The target is a putative bacterial esterase, and the sequence used here may represent one domain of it. The binding site lies on a set of largely nonpolar β-strand residues, interspersed with polar and charged ones, and on an adjoining loop.

Target sequence: MKTLNPDYVKTITRLANGSPYFRHLGMVIAGLGMGEAVVELQSHDHHLQVYGNVHGGVIASLADTAIFWSCFAELDETVGITTVDLKVNYLAPVADGKLSARGRRIRLGRTLGLGEAEILNGEGKLVAHGTSSVIVLPGFHFPGSPKLPPKFL

Starting minibinder, 66 residues: GEEERKEEFREAVRERMPDEEPDEAIVDEALRIVMDDFGDDPELLQSPEFDIGKKYVIAYMLVKNR

Modelled complex:
Amino acid sequence: MKTLNPDYVKTITRLANGSPYFRHLGMVIAGLGMGEAVVELQSHDHHLQVYGNVHGGVIASLADTAIFWSCFAELDETVGITTVDLKVNYLAPVADGKLSARGRRIRLGRTLGLGEAEILNGEGKLVAHGTSSVIVLPGFHFPGSPKLPPKFL
Amino acid sequence: GEEERKEEFREAVRERMPDEEPDEAIVDEALRIVMDDFGDDPELLQSPEFDIGKKYVIAYMLVKNR
Repeated sequence: MKTLNPDYVKTITRLANGSPYFRHLGMVIAGLGMGEAVVELQSHDHHLQVYGNVHGGVIASLADTAIFWSCFAELDETVGITTVDLKVNYLAPVADGKLSARGRRIRLGRTLGLGEAEILNGEGKLVAHGTSSVIVLPGFHFPGSPKLPPKFL
Repeated sequence: GEEERKEEFREAVRERMPDEEPDEAIVDEALRIVMDDFGDDPELLQSPEFDIGKKYVIAYMLVKNR
């Protein structure tokens, strides 16, 4: 069983959290482990749709991101993924507060993968559930990335 | 068996891409990809979250676009 290197987790989390879309939307990876990821977002006025609730696209971004990182964390250093689909079931409106997306890898094969996410509001209530199919990509490297610590101990 | 799985595959392609006539060579290879990746977990294959028909179509398009 491989163990994620804590230095790798710290470095890749900082890189992701500093990326343009994460900064723009206010998403942060709050936890990353083998087959698991937690992505959080504090809602603000610019996240709201015309009726005053958090936009479904924000919730979808949380689900997409949490699933991606839950699957990516388990892969060998030169293997990546790309998302092929995302399905989100919106179970309750979100007026304000903090959102937490808990991503979980369901299965990673040689070519295809599947993950899911639960999105919780600040009270711990399930407000959305997502699933996503991914394609496993050999020969992957982050473009222009700095040196990364070894991914596994 | 195997022929039942292939017909399930063909139905998924026709349903989701109704203008597509399934190419048997592509179906054969794409079904192998799905079964190699997930075939050892029959509960997963039947689960609504997995949506096996979608996996068939994804695999079909991957093979077709090679």

On the target, the strands contribute Val84, Asp85, Ile106, Arg107, Leu112, Gly113, Leu114, Glu116, His129, Thr131, Ser133 and Ile135, and the loop contributes Gly109, Arg110 and Thr111. All structures and binding outcomes described here are computed, not measured. Each trial mutates the working design, meaning the best binder so far, and is compared with it.

Trial 1 makes E49W at a binder loop glutamate that rests against target Thr131. There is reason to expect that this mutation weakens binding. The variant cannot be placed reliably on the target, so no contacts are available to explain the loss, and Glu49 stays.

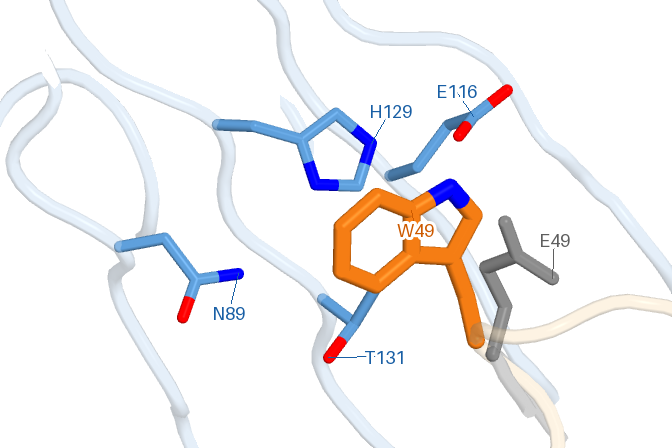
E49W near target Asn89, Glu116, His129 and Thr131, with the old side chain in gray, the new one in orange and target residues in blue. The close-ups each come from a single predicted structure, whose polar contacts are dashed; the discussion ignores those that don't recur across predictions.

Trial 2 makes F38W in binder helix 2, where Phe38 lies against target Arg107 and Leu112. Relative to the working design, the mutation is predicted to weaken the association. No dependable bound structure emerges, although the larger indole may be a poor fit for the space the phenyl ring occupies. Phe38 is retained.

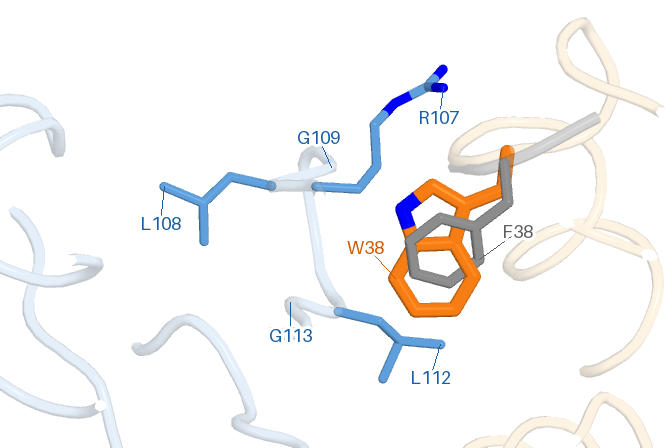
F38W with target Arg107, Leu108, Gly109, Leu112 and Gly113.

Trial 3 makes K54N in binder helix 4, replacing a lysine that contacts target Asp85 and forms a salt bridge with it. Benchmarked against the working design, the variant ranks higher for predicted binding. Asn54 hydrogen-bonds to target Asp85 and Ser133, suggesting that a short amide linking these polar groups serves better than a long, flexible cation. K54N is carried forward.

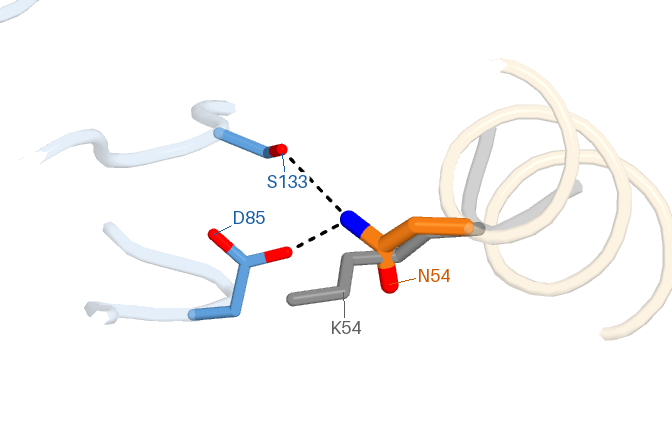
K54N with target Asp85 and Ser133.

Trial 4 makes L44Q in binder helix 3, where the leucine leans on target Arg107. With this mutation, the binder is expected to hold the target far more loosely, and Leu44 is kept. The variant's placement is uncertain, but a polar amide may be a poor substitute for leucine against the hydrocarbon portion of the arginine.

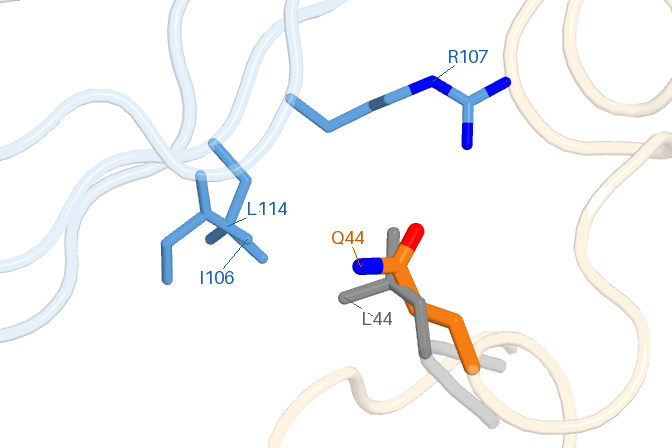
L44Q with target Ile106, Arg107 and Leu114.

Trial 5 makes K55F in binder helix 4, removing a lysine that hydrogen-bonds to target Ser133. There is reason to expect much stronger binding. Phe55 sits against target Leu112, Gly113, Leu114 and Ser133, and binder Ile58 gains contact with target Ile135. Because glycine has no side chain, the ring probably finds room to lie close to the strand and cover the neighboring leucines. K55F joins the working design.

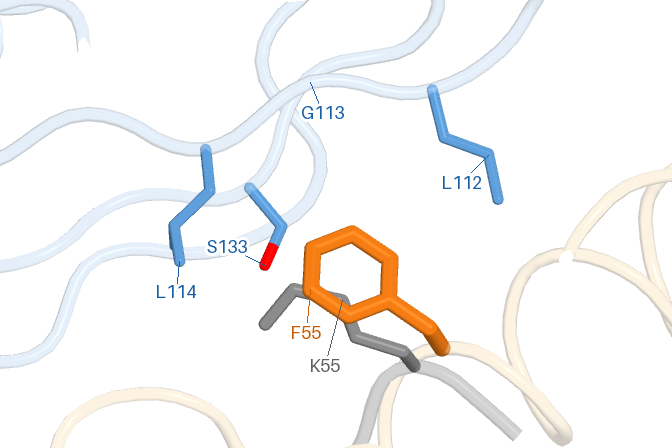
K55F with target Leu112, Gly113, Leu114 and Ser133.

Trial 6 combines E49I and M61Q. Binder Glu49 now only grazes target Leu114, His129 and Thr131, while Met61, in helix 4, has no persistent target contact. Relative to the working design, the pair strengthens the modelled association. Ile49 meets target Ile106, whereas Gln61 also lacks a lasting contact. The new nonpolar pairing is a plausible cause, but neither mutation is tested alone. Both are carried forward.

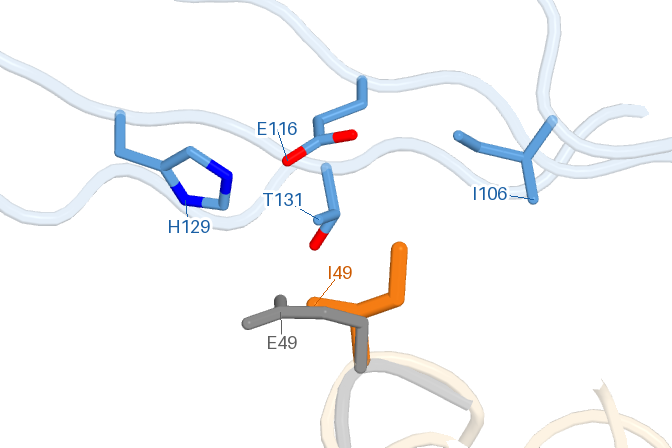
E49I with target Ile106, Glu116, His129 and Thr131.

Trial 7 makes L44D, again replacing the binder leucine that adjoins target Arg107. Against the working design, the variant ranks far lower for predicted binding and is discarded. Asp44 forms a salt bridge with the arginine, while binder Asp37 loses its packing against target Thr111. An added charge pair apparently does not make up for the leucine's nonpolar contact.

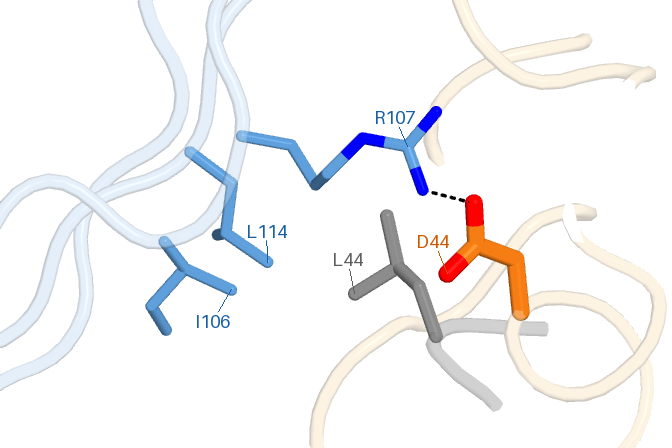
L44D with target Ile106, Arg107 and Leu114.

Trial 8 combines D37R and I58Y. Binder Asp37, in helix 2, hydrogen-bonds to the backbone of target Arg110, Thr111 and Leu112, makes a backbone hydrogen bond with Arg107, and touches Gly109 and Thr111. Binder Ile58, in helix 4, covers target Val84 and Ile135. The double mutant is predicted to bind far more loosely and is dropped. It has no reliable bound arrangement. Arginine probably cannot replace a carboxylate facing backbone NH groups, and tyrosine may be too bulky, but their effects cannot be separated.

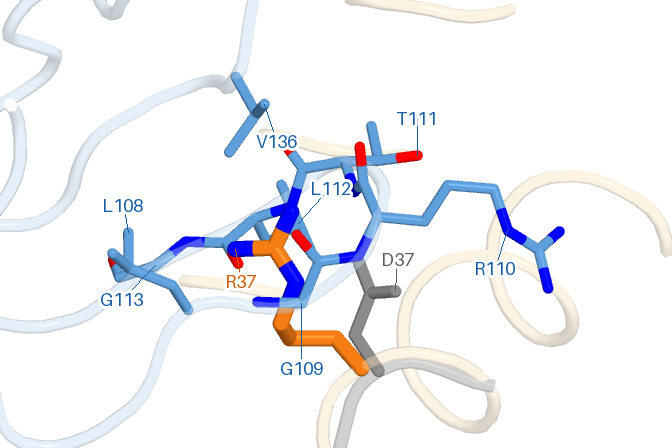
D37R, overlaid on the earlier design's pose, with target Leu108 through Gly113 and Val136.

Trial 9 makes R16Q in binder helix 1, at a residue with no sustained target contact. There is reason to expect that binding becomes neither appreciably stronger nor weaker. Gln16 likewise stays out of the interface, which probably accounts for the result. The working design keeps Arg16.

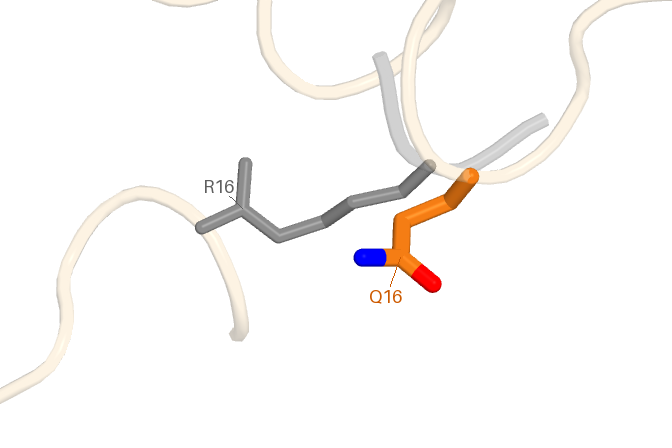
R16Q, with no target residue close enough to be drawn.

Trial 10 makes F50L at a binder loop residue that just brushes target Leu114. Relative to the working design, the computed association is essentially unaltered. Leu50 settles against Leu114, binder Asp37 gains packing with target Leu112, and binder Leu44 reaches target Ile106, but binder Asp41 loses its salt bridge to target Arg107. These changes may offset one another, and Phe50 remains.

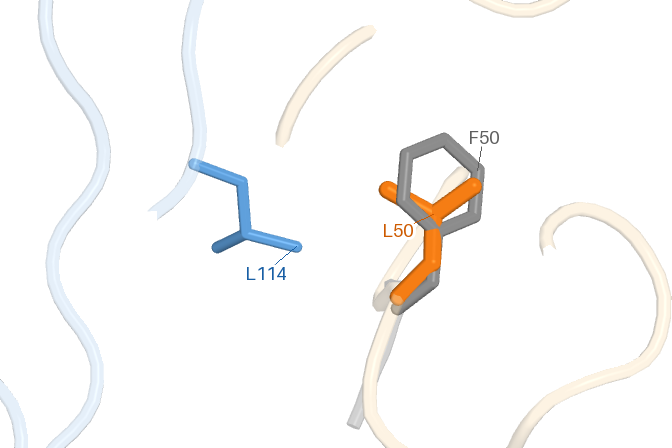
F50L with target Leu114.

Trial 11 combines I49W and F55Q. Binder Ile49 contacts target Ile106, and binder Phe55 covers target Leu112, Gly113, Leu114 and Ser133. Benchmarked against the working design, the variant ranks far lower for predicted binding and is set aside. Trp49 contacts target His129 instead, and Gln55 offers only a hydrogen bond to Ser133. Binder Phe38 gains target Leu114, but Asp37 stops packing against Thr111, and Asp40 and Leu44 lose their salt bridge and packing, respectively, with Arg107. Loss of the ring at position 55 is a likely contributor, given trial 5, although tryptophan at 49 also fares poorly in trial 1.

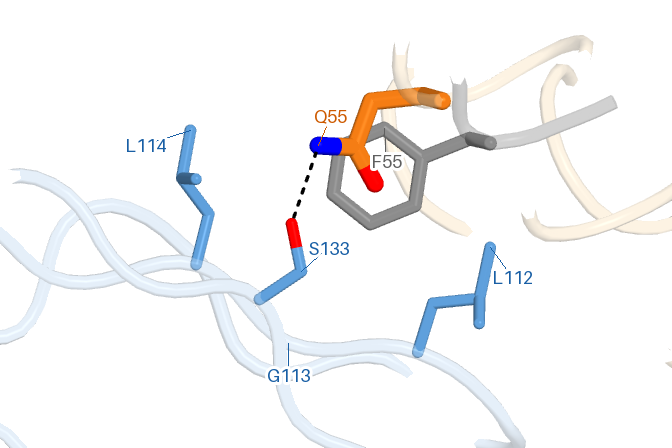
F55Q with target Leu112, Gly113, Leu114 and Ser133.

Trial 12 makes I49L at the binder loop position facing target Ile106. With this mutation, the binder is expected to bind about as tightly as the working design. Leu49 preserves the contact, suggesting that aliphatic character matters more here than the pattern of branching. Ile49 is retained.

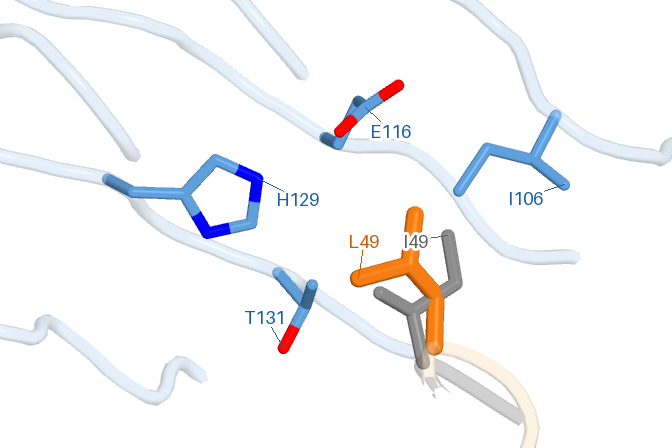
I49L with target Ile106, Glu116, His129 and Thr131.

Trial 13 combines F38M and D41E. Binder Phe38 rests on target Arg107 and Leu112, and binder Asp41, in a loop, forms a salt bridge with that arginine. There is reason to expect much weaker binding, and neither mutation is kept. Met38 maintains the phenylalanine's contacts and adds target Gly113, while Glu41 keeps the salt bridge and also packs against Arg107. The contacts therefore do not explain the loss, and either mutation could be responsible.

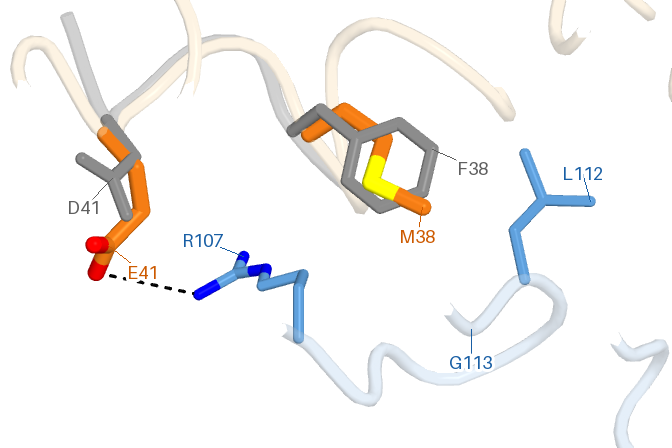
F38M and D41E with target Arg107, Leu112 and Gly113.

Trial 14 combines L44I and N54Y. Binder Leu44 adjoins target Arg107, and binder Asn54 hydrogen-bonds to target Asp85 and Ser133. Relative to the working design, the pair greatly weakens the modelled association and is not adopted. Ile44 still touches Arg107, and Tyr54 packs against and hydrogen-bonds to Asp85 but lacks the bond to Ser133. Binder Ile49 gains target Glu116, while binder Asp40 loses its salt bridge to Arg107. Altered branching at 44, added bulk at 54, or both may disturb the polar contacts.

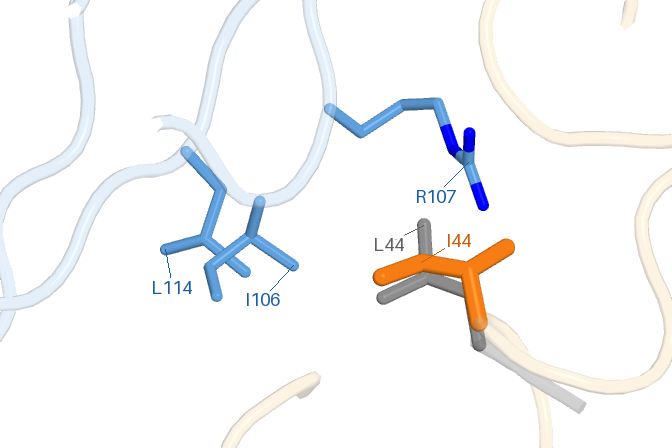
L44I with target Ile106, Arg107 and Leu114.

Trial 15 makes I58E, where the binder isoleucine lies over target Val84 and Ile135. Against the working design, the variant ranks lower for predicted binding, so Ile58 stays. Glu58 keeps Val84, loses Ile135 and hydrogen-bonds to target Ser133, which no longer bonds to binder Asn54. Its carboxylate also approaches target Asp85, so repulsion probably compounds the loss of nonpolar contact.

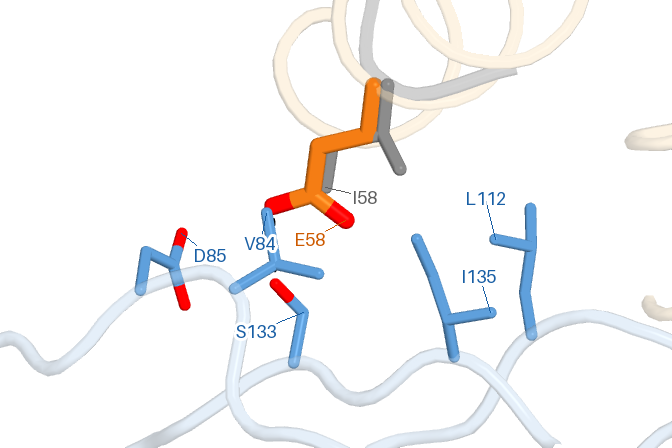
I58E with target Val84, Asp85, Leu112, Ser133 and Ile135.

Trial 16 makes D37Q at the binder aspartate that engages target Arg107 and the stretch from Gly109 to Leu112. The mutant is predicted to bind far more loosely, and Asp37 is retained. Gln37 keeps the same hydrogen-bond partners and adds packing against target Arg110 and Leu112, so the contacts alone do not account for the result. A compact, charged carboxylate may suit the loop's backbone NH groups better than a longer, neutral amide.

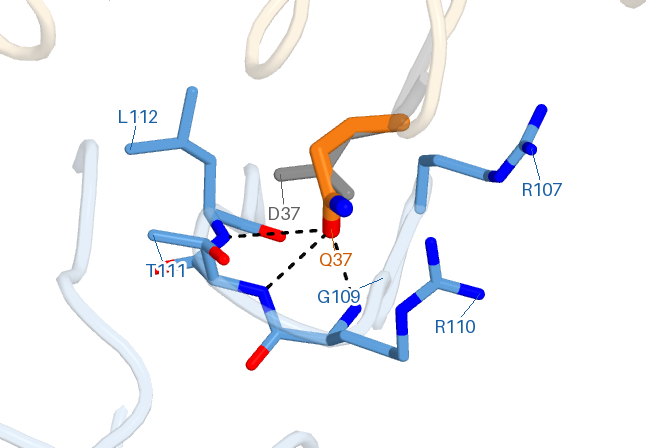
D37Q with target Arg107, Gly109, Arg110, Thr111 and Leu112.

The best design overall is the one from trial 6, carrying E49I, K54N, K55F and M61Q. It is predicted to bind far better than the starting design, and its interface is modelled with confidence.

Final sequence: GEEERKEEFREAVRERMPDEEPDEAIVDEALRIVMDDFGDDPELLQSPIFDIGNFYVIAYQLVKNR

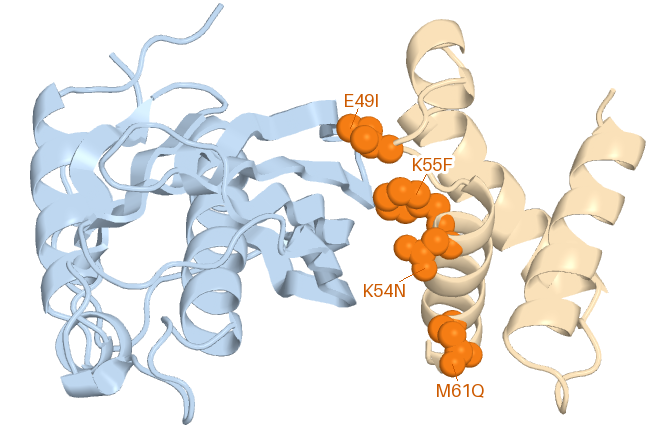
The final complex, with the target in pale blue, the binder in pale orange and side chains that differ from the start as orange spheres.

For this target, the predictions favor nonpolar side chains over the strands, bordered by short polar ones. On the binder, this means phenylalanine at 55 over target Leu112 to Leu114, isoleucine at 58 against target Val84 and Ile135, and isoleucine or leucine at 49 against target Ile106. Aspartate at 37 suits the target's loop backbone, and asparagine at 54 links target Asp85 and Ser133. Target Arg107 is surrounded by binder Phe38 and Leu44, with salt bridges from Asp40 and Asp41. Binder Ile33 contacts target Thr111 and Leu112 but, like Asp40, is untested, while positions 16 and 50 tolerate the substitutions tried.

The predictions disfavor polar or acidic replacements for binder Leu44, glutamine at 37, an acid at 58 near target Asp85, and tryptophan at 38 or 49. They also caution against judging a mutation by added contacts alone, since a new salt bridge or extra packing can accompany much weaker computed binding.